A loop tyrosine, its ring nestled against the binder's first helix, marks this site on an acetyltransferase from Youngiibacter. The binder is a 79-residue miniprotein, and each trial mutates the best design so far. All structures, and all verdicts on binding, are computed rather than measured.

Target sequence: MDNINVRLADQGDINRIAELFDRLCDRLESGINYPGWKKGVYPDRRTAELYVGKGELHVITVGGRIAGTIVLSNEPEDAYEEVKWRYDWEYDKILVIRTFTVDPEFWGKGLGERLLDHASSFGIINGIKAMRLDVLETNIPAIRLYENSGFEYAGTVDLRLNIPGLKWFRLYEKKI

Starting binder: MIDFEKMSDRRLLYRINGGFSADRIDRVFSEGKEALRRYGRRISERDFLILMLRYADENGGDDDDDDIVSFILFLILLS

A model of the two together, with the target as the first chain:
């Protein structure tokens, strides 16, 4: 059985992360594109460079190969203020999940759940009280994953991305 | 006036494709970062994105033929 590990990414990981994003976006384009992501737009190499440079991008590895990502930060989206969250902690106590990806070669192996477990453990160690995220309202597989993971619906907002088809996002919160 | 500093990192990433032509964006990134390195300047990735977007917003008119050189000068002046 290959070792599964979750760790913070570093500069040396950027090329492999960018390649994962490109493979993922290619697969999404050839099938049902539930998250609405596009190669060269988001997530891409600039995404990896930005979040790795801020120390916010974590990777899951299988046998040393990067198989998925999760970005963890205290930064909300502007539109998050448009809903009434169940909990009213300041964002220094809130962990926001973004760029939650699994390489298509590794789908169906539970790596998404492992990344969400990592986010919870990371949050608890760092004094986080709740996790928040957004998900395109038509991304049914991701919505099911979050609801099955204990996230609770908080509202639907326009994230103001100004891209057709990427307008209405469901917001979710999980106390930890 | 667009306030890029108030946007989330993700919104900035989505908007970067509107600031330069697709064919030039990788060149702008590589040459801009090389110029900053040569002048001994360090800025965050977020600040680099903001500067690119501000430059495009201020100079997105129809007369700017040398975006890379002008952007590099803009980067150096704002350091």

## Trial 1: R11P and R15K

How should the R11P, R15K variant rank against the starting design?

Result: Below it in predicted binding. In binder helix 1, R11 forms a salt bridge with target D78 and a hydrogen bond to the backbone of target R160. Proline trades these for contact with target L161, while binder D9 and R10 also lose contacts. K15 gives up only a glancing touch on target N162. Proline lacks a backbone NH and may disturb the helix, though neither mutation is tested alone.

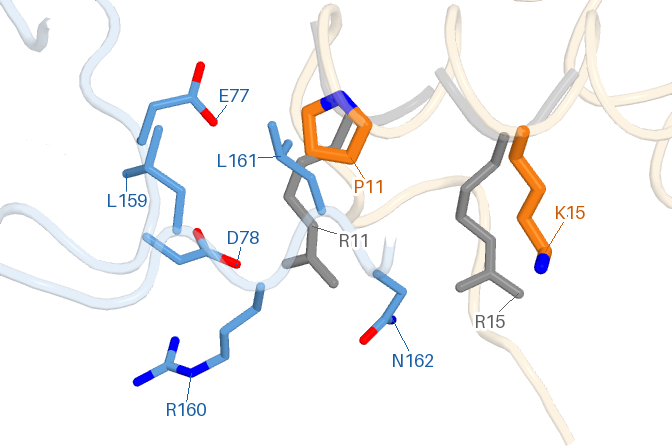
R11P and R15K near target D78, R160, L161 and N162, with old side chains gray, new ones orange and target residues blue. Dashes in these pictures mark polar contacts in a single prediction; the text counts only contacts that most of the models share.

## Trial 2: S8Y

Would dropping S8Y mean missing a better binder?

Result: No, drop it; predicted binding falls sharply. Binder S8, in the loop before helix 1, hydrogen-bonds to target E77. With tyrosine there, the binder cannot be placed reliably on the target. A plausible inference is that the ring is too bulky for a spot that suits a small hydroxyl.

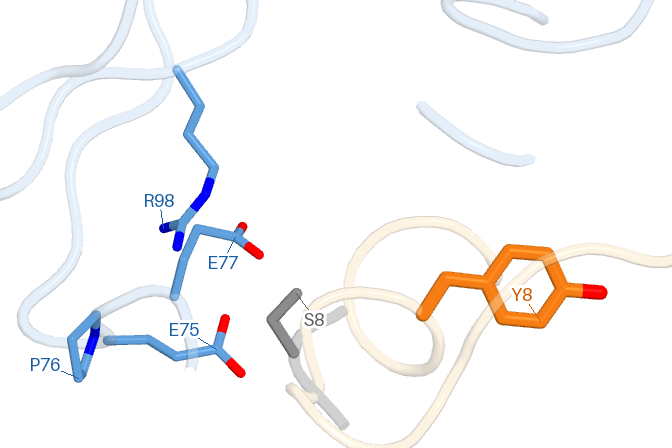
S8Y laid onto the earlier design's pose, near target E75, P76 and E77.

## Trial 3: L13F and F29Y

Is binding better after L13F and F29Y, or not?

Result: Not; it is predicted to be far worse. Binder L13 nestles among target Y42 (the loop tyrosine), R46, T47, L50 and Y51. Phenylalanine loses target Y51, and binder R10 stops resting against target E77. Binder Y29 keeps the old contact with target R46 and adds a hydrogen bond to target E49. The rigid ring at 13 may fit poorly, but the two effects cannot be separated.

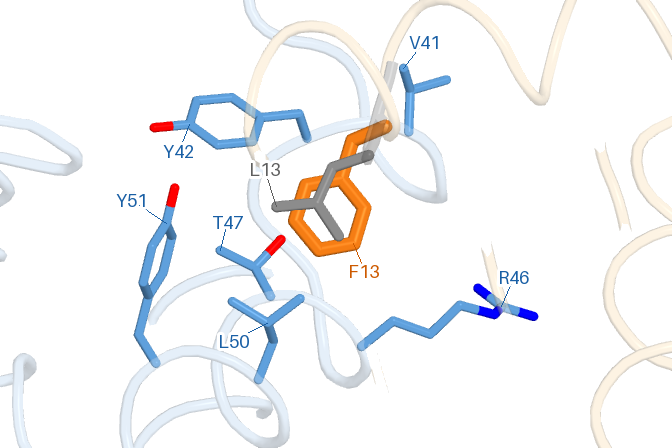
L13F among target Y42, R46, T47, L50 and Y51.

## Trial 4: R10Q and D26L

Where does the R10Q, D26L variant rank against the best design so far?

Result: Far below it in predicted binding. Binder R10 forms salt bridges with target E77 and D134, and binder D26 forms one with target R46. The mutations remove both charges, which might explain the fall, but the variant yields no dependable model of the complex to check.

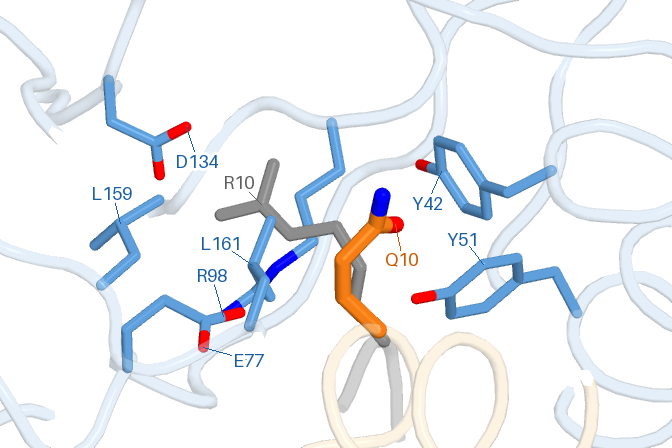
R10Q laid onto the earlier design's pose, near target Y42, E77, R98 and D134.

## Trial 5: N17S and L73V

Suppose we drop N17S with L73V. Do we miss a better binder?

Result: Yes, keep it; it is predicted to bind better. At binder position 17, serine retains contact with target V41 but loses asparagine's hydrogen bond to the backbone of target G40. Binder position 73, in helix 4, has no lasting target contact before or after. The contacts do not explain the gain, and neither mutation can claim it alone. Both are carried forward.

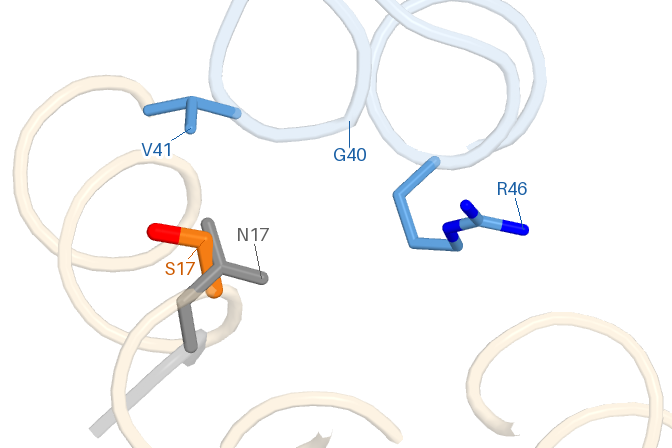
N17S beside target G40, V41 and R46.

## Trial 6: Y14F and R46M

Does binding improve after Y14F and R46M in the binder?

Result: No, it is computed to be much worse. Binder F14 meets the same target residues as the tyrosine: V41, Y42, L161, I163 and L166. The binder's own R46 only grazes target L50, whereas methionine settles against it. Elsewhere, binder L13 loses target Y51, binder F29 loses target R46, and binder K33 loses a salt bridge with target E49. These scattered losses suggest a shifted fit, which either mutation could cause.

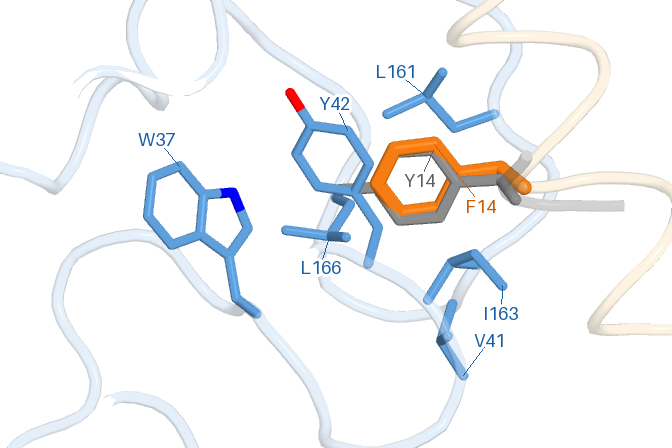
Y14F among target V41, Y42, L161, I163 and L166.

## Trial 7: R11K and E45Y

How should R11K with E45Y rank against the best design so far?

Result: Above it in predicted binding, so both are carried forward. Binder K11 gives up the salt bridge with target D78, but hydrogen-bonds to the backbone of target L159 and lies against L161, near the positive R160. In binder helix 3, Y45 removes a negative charge beside target E49 and spreads over target R46, E49 and L50. Binder F20 gains a backbone hydrogen bond to target R46, while binder D26 and F29 lose their hold on that arginine. Less repulsion and broader packing at 45 may help, though the credit cannot be divided.

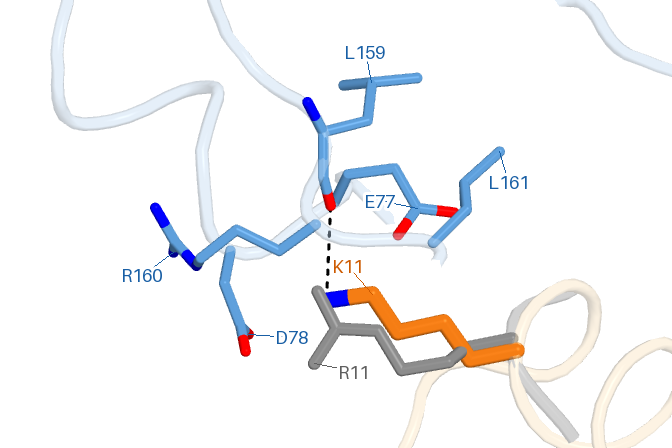
R11K near target D78, L159, R160 and L161.

## Trial 8: R10V

If R10V leaves the panel, does a better binder go with it?

Result: No, it is predicted to bind about the same, and R10 stays. Valine loses the salt bridges to target E77 and D134 and only brushes its surroundings. Binder R10 also sits close to target R98, so repulsion and the cost of shedding water may offset its attractions. This cautions against blaming trial 4 on R10Q alone, although the surrounding design has since changed.

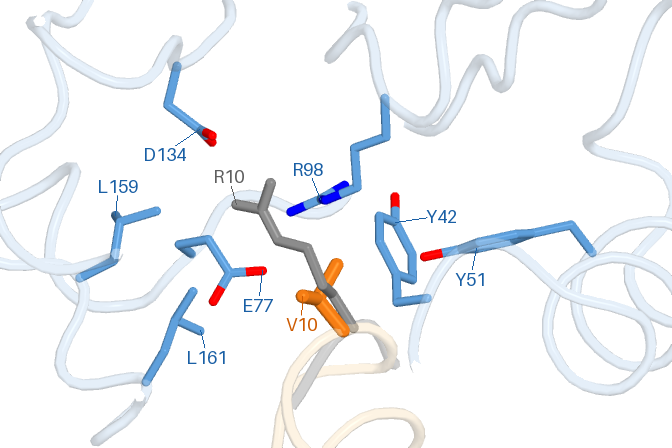
R10V near target Y42, E77, R98 and D134.

## Trial 9: I25V

Is binding better after I25V, or not?

Result: Better, yes, by prediction, and V25 is carried forward. In binder helix 2, both isoleucine and valine lean on target R46, so the contacts offer no explanation. Valine keeps the branched shape with one carbon fewer, perhaps letting the helix sit more comfortably against the arginine.

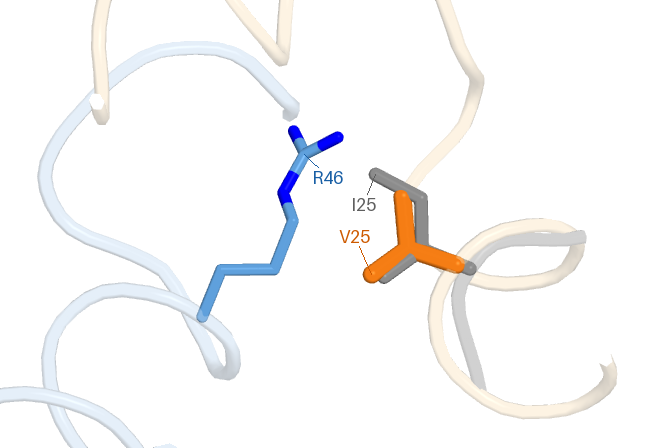
I25V beside target R46.

## Trial 10: I72V

Where should I72V rank against the best design so far?

Result: Level with it in predicted binding, so I72 stays. This is the same chemical trim as in trial 9, but in binder helix 4, where neither side chain keeps contact with the target. Location presumably makes the difference.

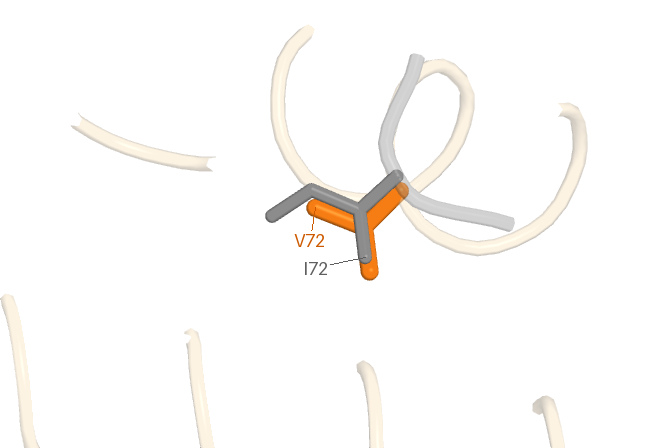
I72V, with no target residue close enough to be drawn.

## Trial 11: D26M and D57E

Would discarding D26M with D57E cost us a better binder?

Result: No, discard it; predicted binding declines. Binder D26 now lies near the like charge of target E49. Methionine removes that pairing and touches target R45 and E49, while binder position 57 stays out of the interface. A like-charge approach between binder R46 and target K54 also disappears. These changes look favorable, so the contacts leave the decline unexplained.

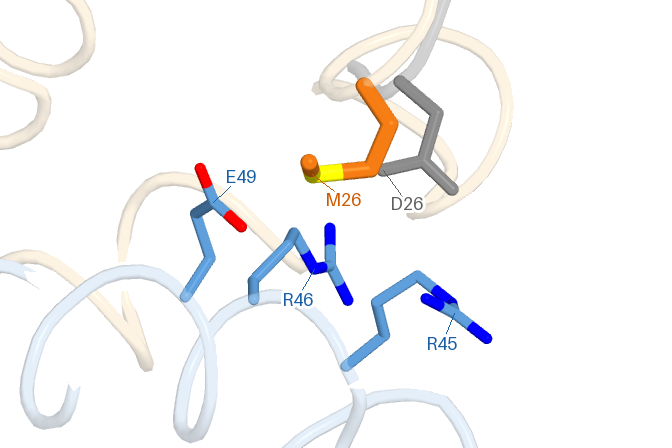
D26M near target R45, R46 and E49.

## Trial 12: V25Y

Does V25Y make binding better?

Result: No, it is predicted to be worse. Tyrosine still rests on target R46, but that arginine loses binder A22 and meets binder I16 instead. The large ring may rearrange the local packing. With valine ahead of both isoleucine and tyrosine, this position appears to prefer a compact side chain.

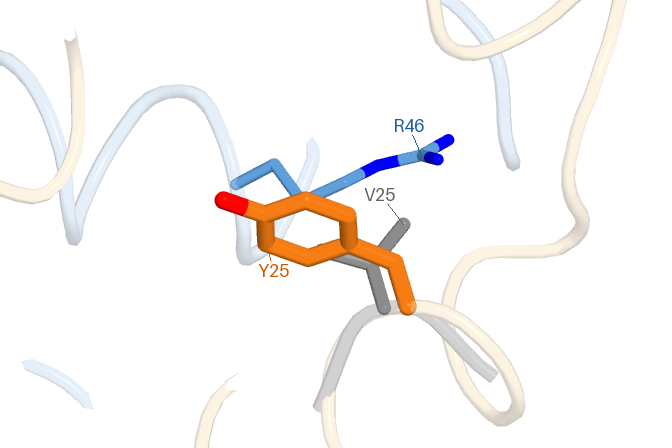
V25Y beside target R46.

## Trial 13: S8G and D9V

How does S8G with D9V rank against the best design so far?

Result: Far below it in predicted binding. Binder S8 hydrogen-bonds to target E77, while binder D9 forms a salt bridge with target K54 and lies against target L50, Y51 and E75. No trustworthy bound arrangement emerges for the variant. Glycine and valine cannot make those polar side-chain bonds and may also loosen the start of helix 1, but their separate shares are unknown.

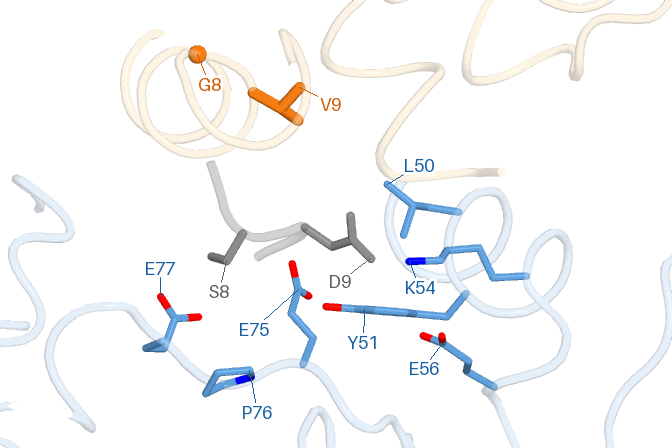
S8G and D9V laid onto the earlier design's pose, near target Y51, K54, E75 and E77.

## Trial 14: L13M and V25I

Say we set aside L13M with V25I. Are we missing a better binder?

Result: No; modelled binding drops steeply. Binder M13 keeps target Y42, T47 and Y51 but loses R46 and L50. Binder I25 and F20 also lose touch with target R46, and gains elsewhere, including a hydrogen bond from binder Y14 to target W37, do not compensate. V25I undoes the gain of trial 9, so methionine cannot take all the blame, though it may fill the site less well than branched leucine.

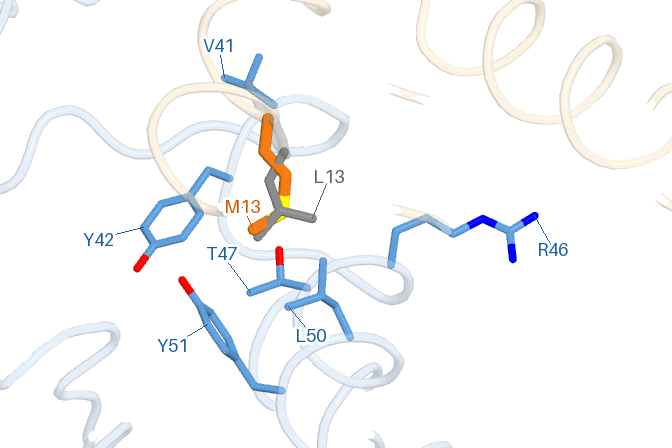
L13M among target Y42, R46, T47, L50 and Y51.

## Trial 15: K33E

Is binding better after K33E, or not?

Result: Not better; the prediction is about the same, and K33 stays. Its salt bridge from binder helix 2 to target E49 has been absent since trial 7, and glutamate finds no stable partner on the target either. That probably explains why reversing the charge matters so little.

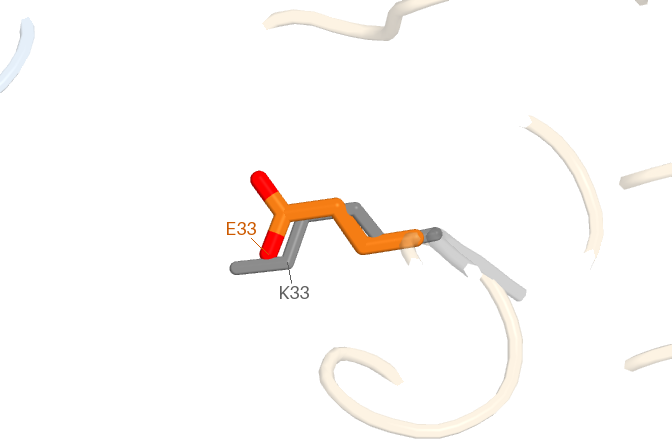
K33E, with no target residue near enough to be drawn.

## Trial 16: S17N and A22G

Where does S17N with A22G rank against the best design so far?

Result: Below it in predicted binding. Binder N17 keeps contact with target V41 and adds hydrogen bonds to its backbone and to target D44 and R46. Binder A22 rests against target R46, which glycine scarcely reaches. Glycine may also weaken helix 2, and the new bonds may not repay the cost of displacing water. Serine again belongs to the higher-ranked design, as in trial 5, but neither trial isolates it.

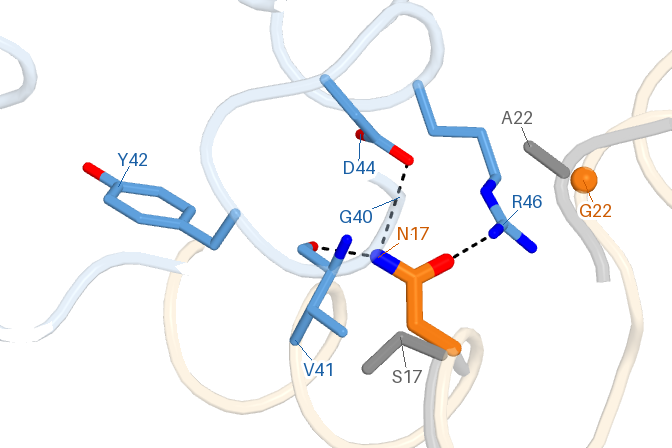
S17N and A22G near target V41, D44 and R46.

## What this target wants

The best design overall comes from trial 9 and carries R11K, N17S, I25V, E45Y and L73V. It is predicted to bind far better than the start, with a confidently modelled interface.

Final binder: MIDFEKMSDRKLLYRISGGFSADRVDRVFSEGKEALRRYGRRISYRDFLILMLRYADENGGDDDDDDIVSFIVFLILLS

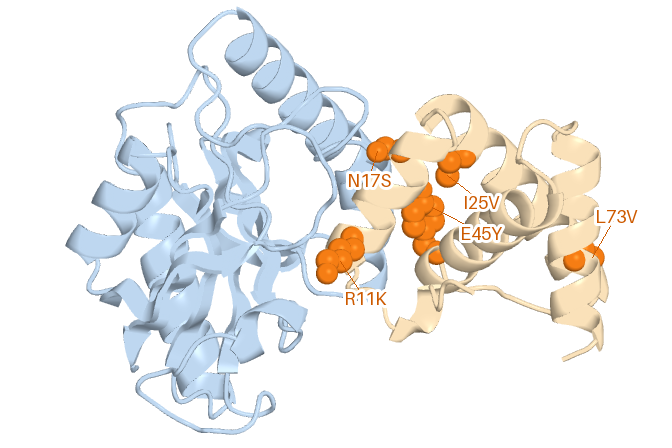
The final complex, with the target pale blue, the binder pale orange and side chains that differ from the start as orange spheres.

The predictions favor an interface carried by binder helix 1 and the loop before it. They favor small, polar S8 facing target E77, acidic D9 facing target K54, leucine at 13 among target Y42, L50 and Y51, and tyrosine at 14 against the hydrophobic patch around target L161. Lysine at binder position 11 and serine at 17 belong to favored pairs, while position 10 tolerates valine in the improved background.

Around target R46, the predictions favor compact nonpolar side chains on the binder: valine at 25 and, less certainly, alanine at 22. They also lean toward an uncharged aromatic at binder position 45, beside target E49, though it is tested only with R11K.

They argue against bulky rings at binder positions 8 and 25 and, from paired mutations only, against proline at 11, glycine at 22, and replacing D9, L13, Y14 or D26. Throughout, fit appears to guide predicted binding better than the mere presence of a hydrogen bond or salt bridge.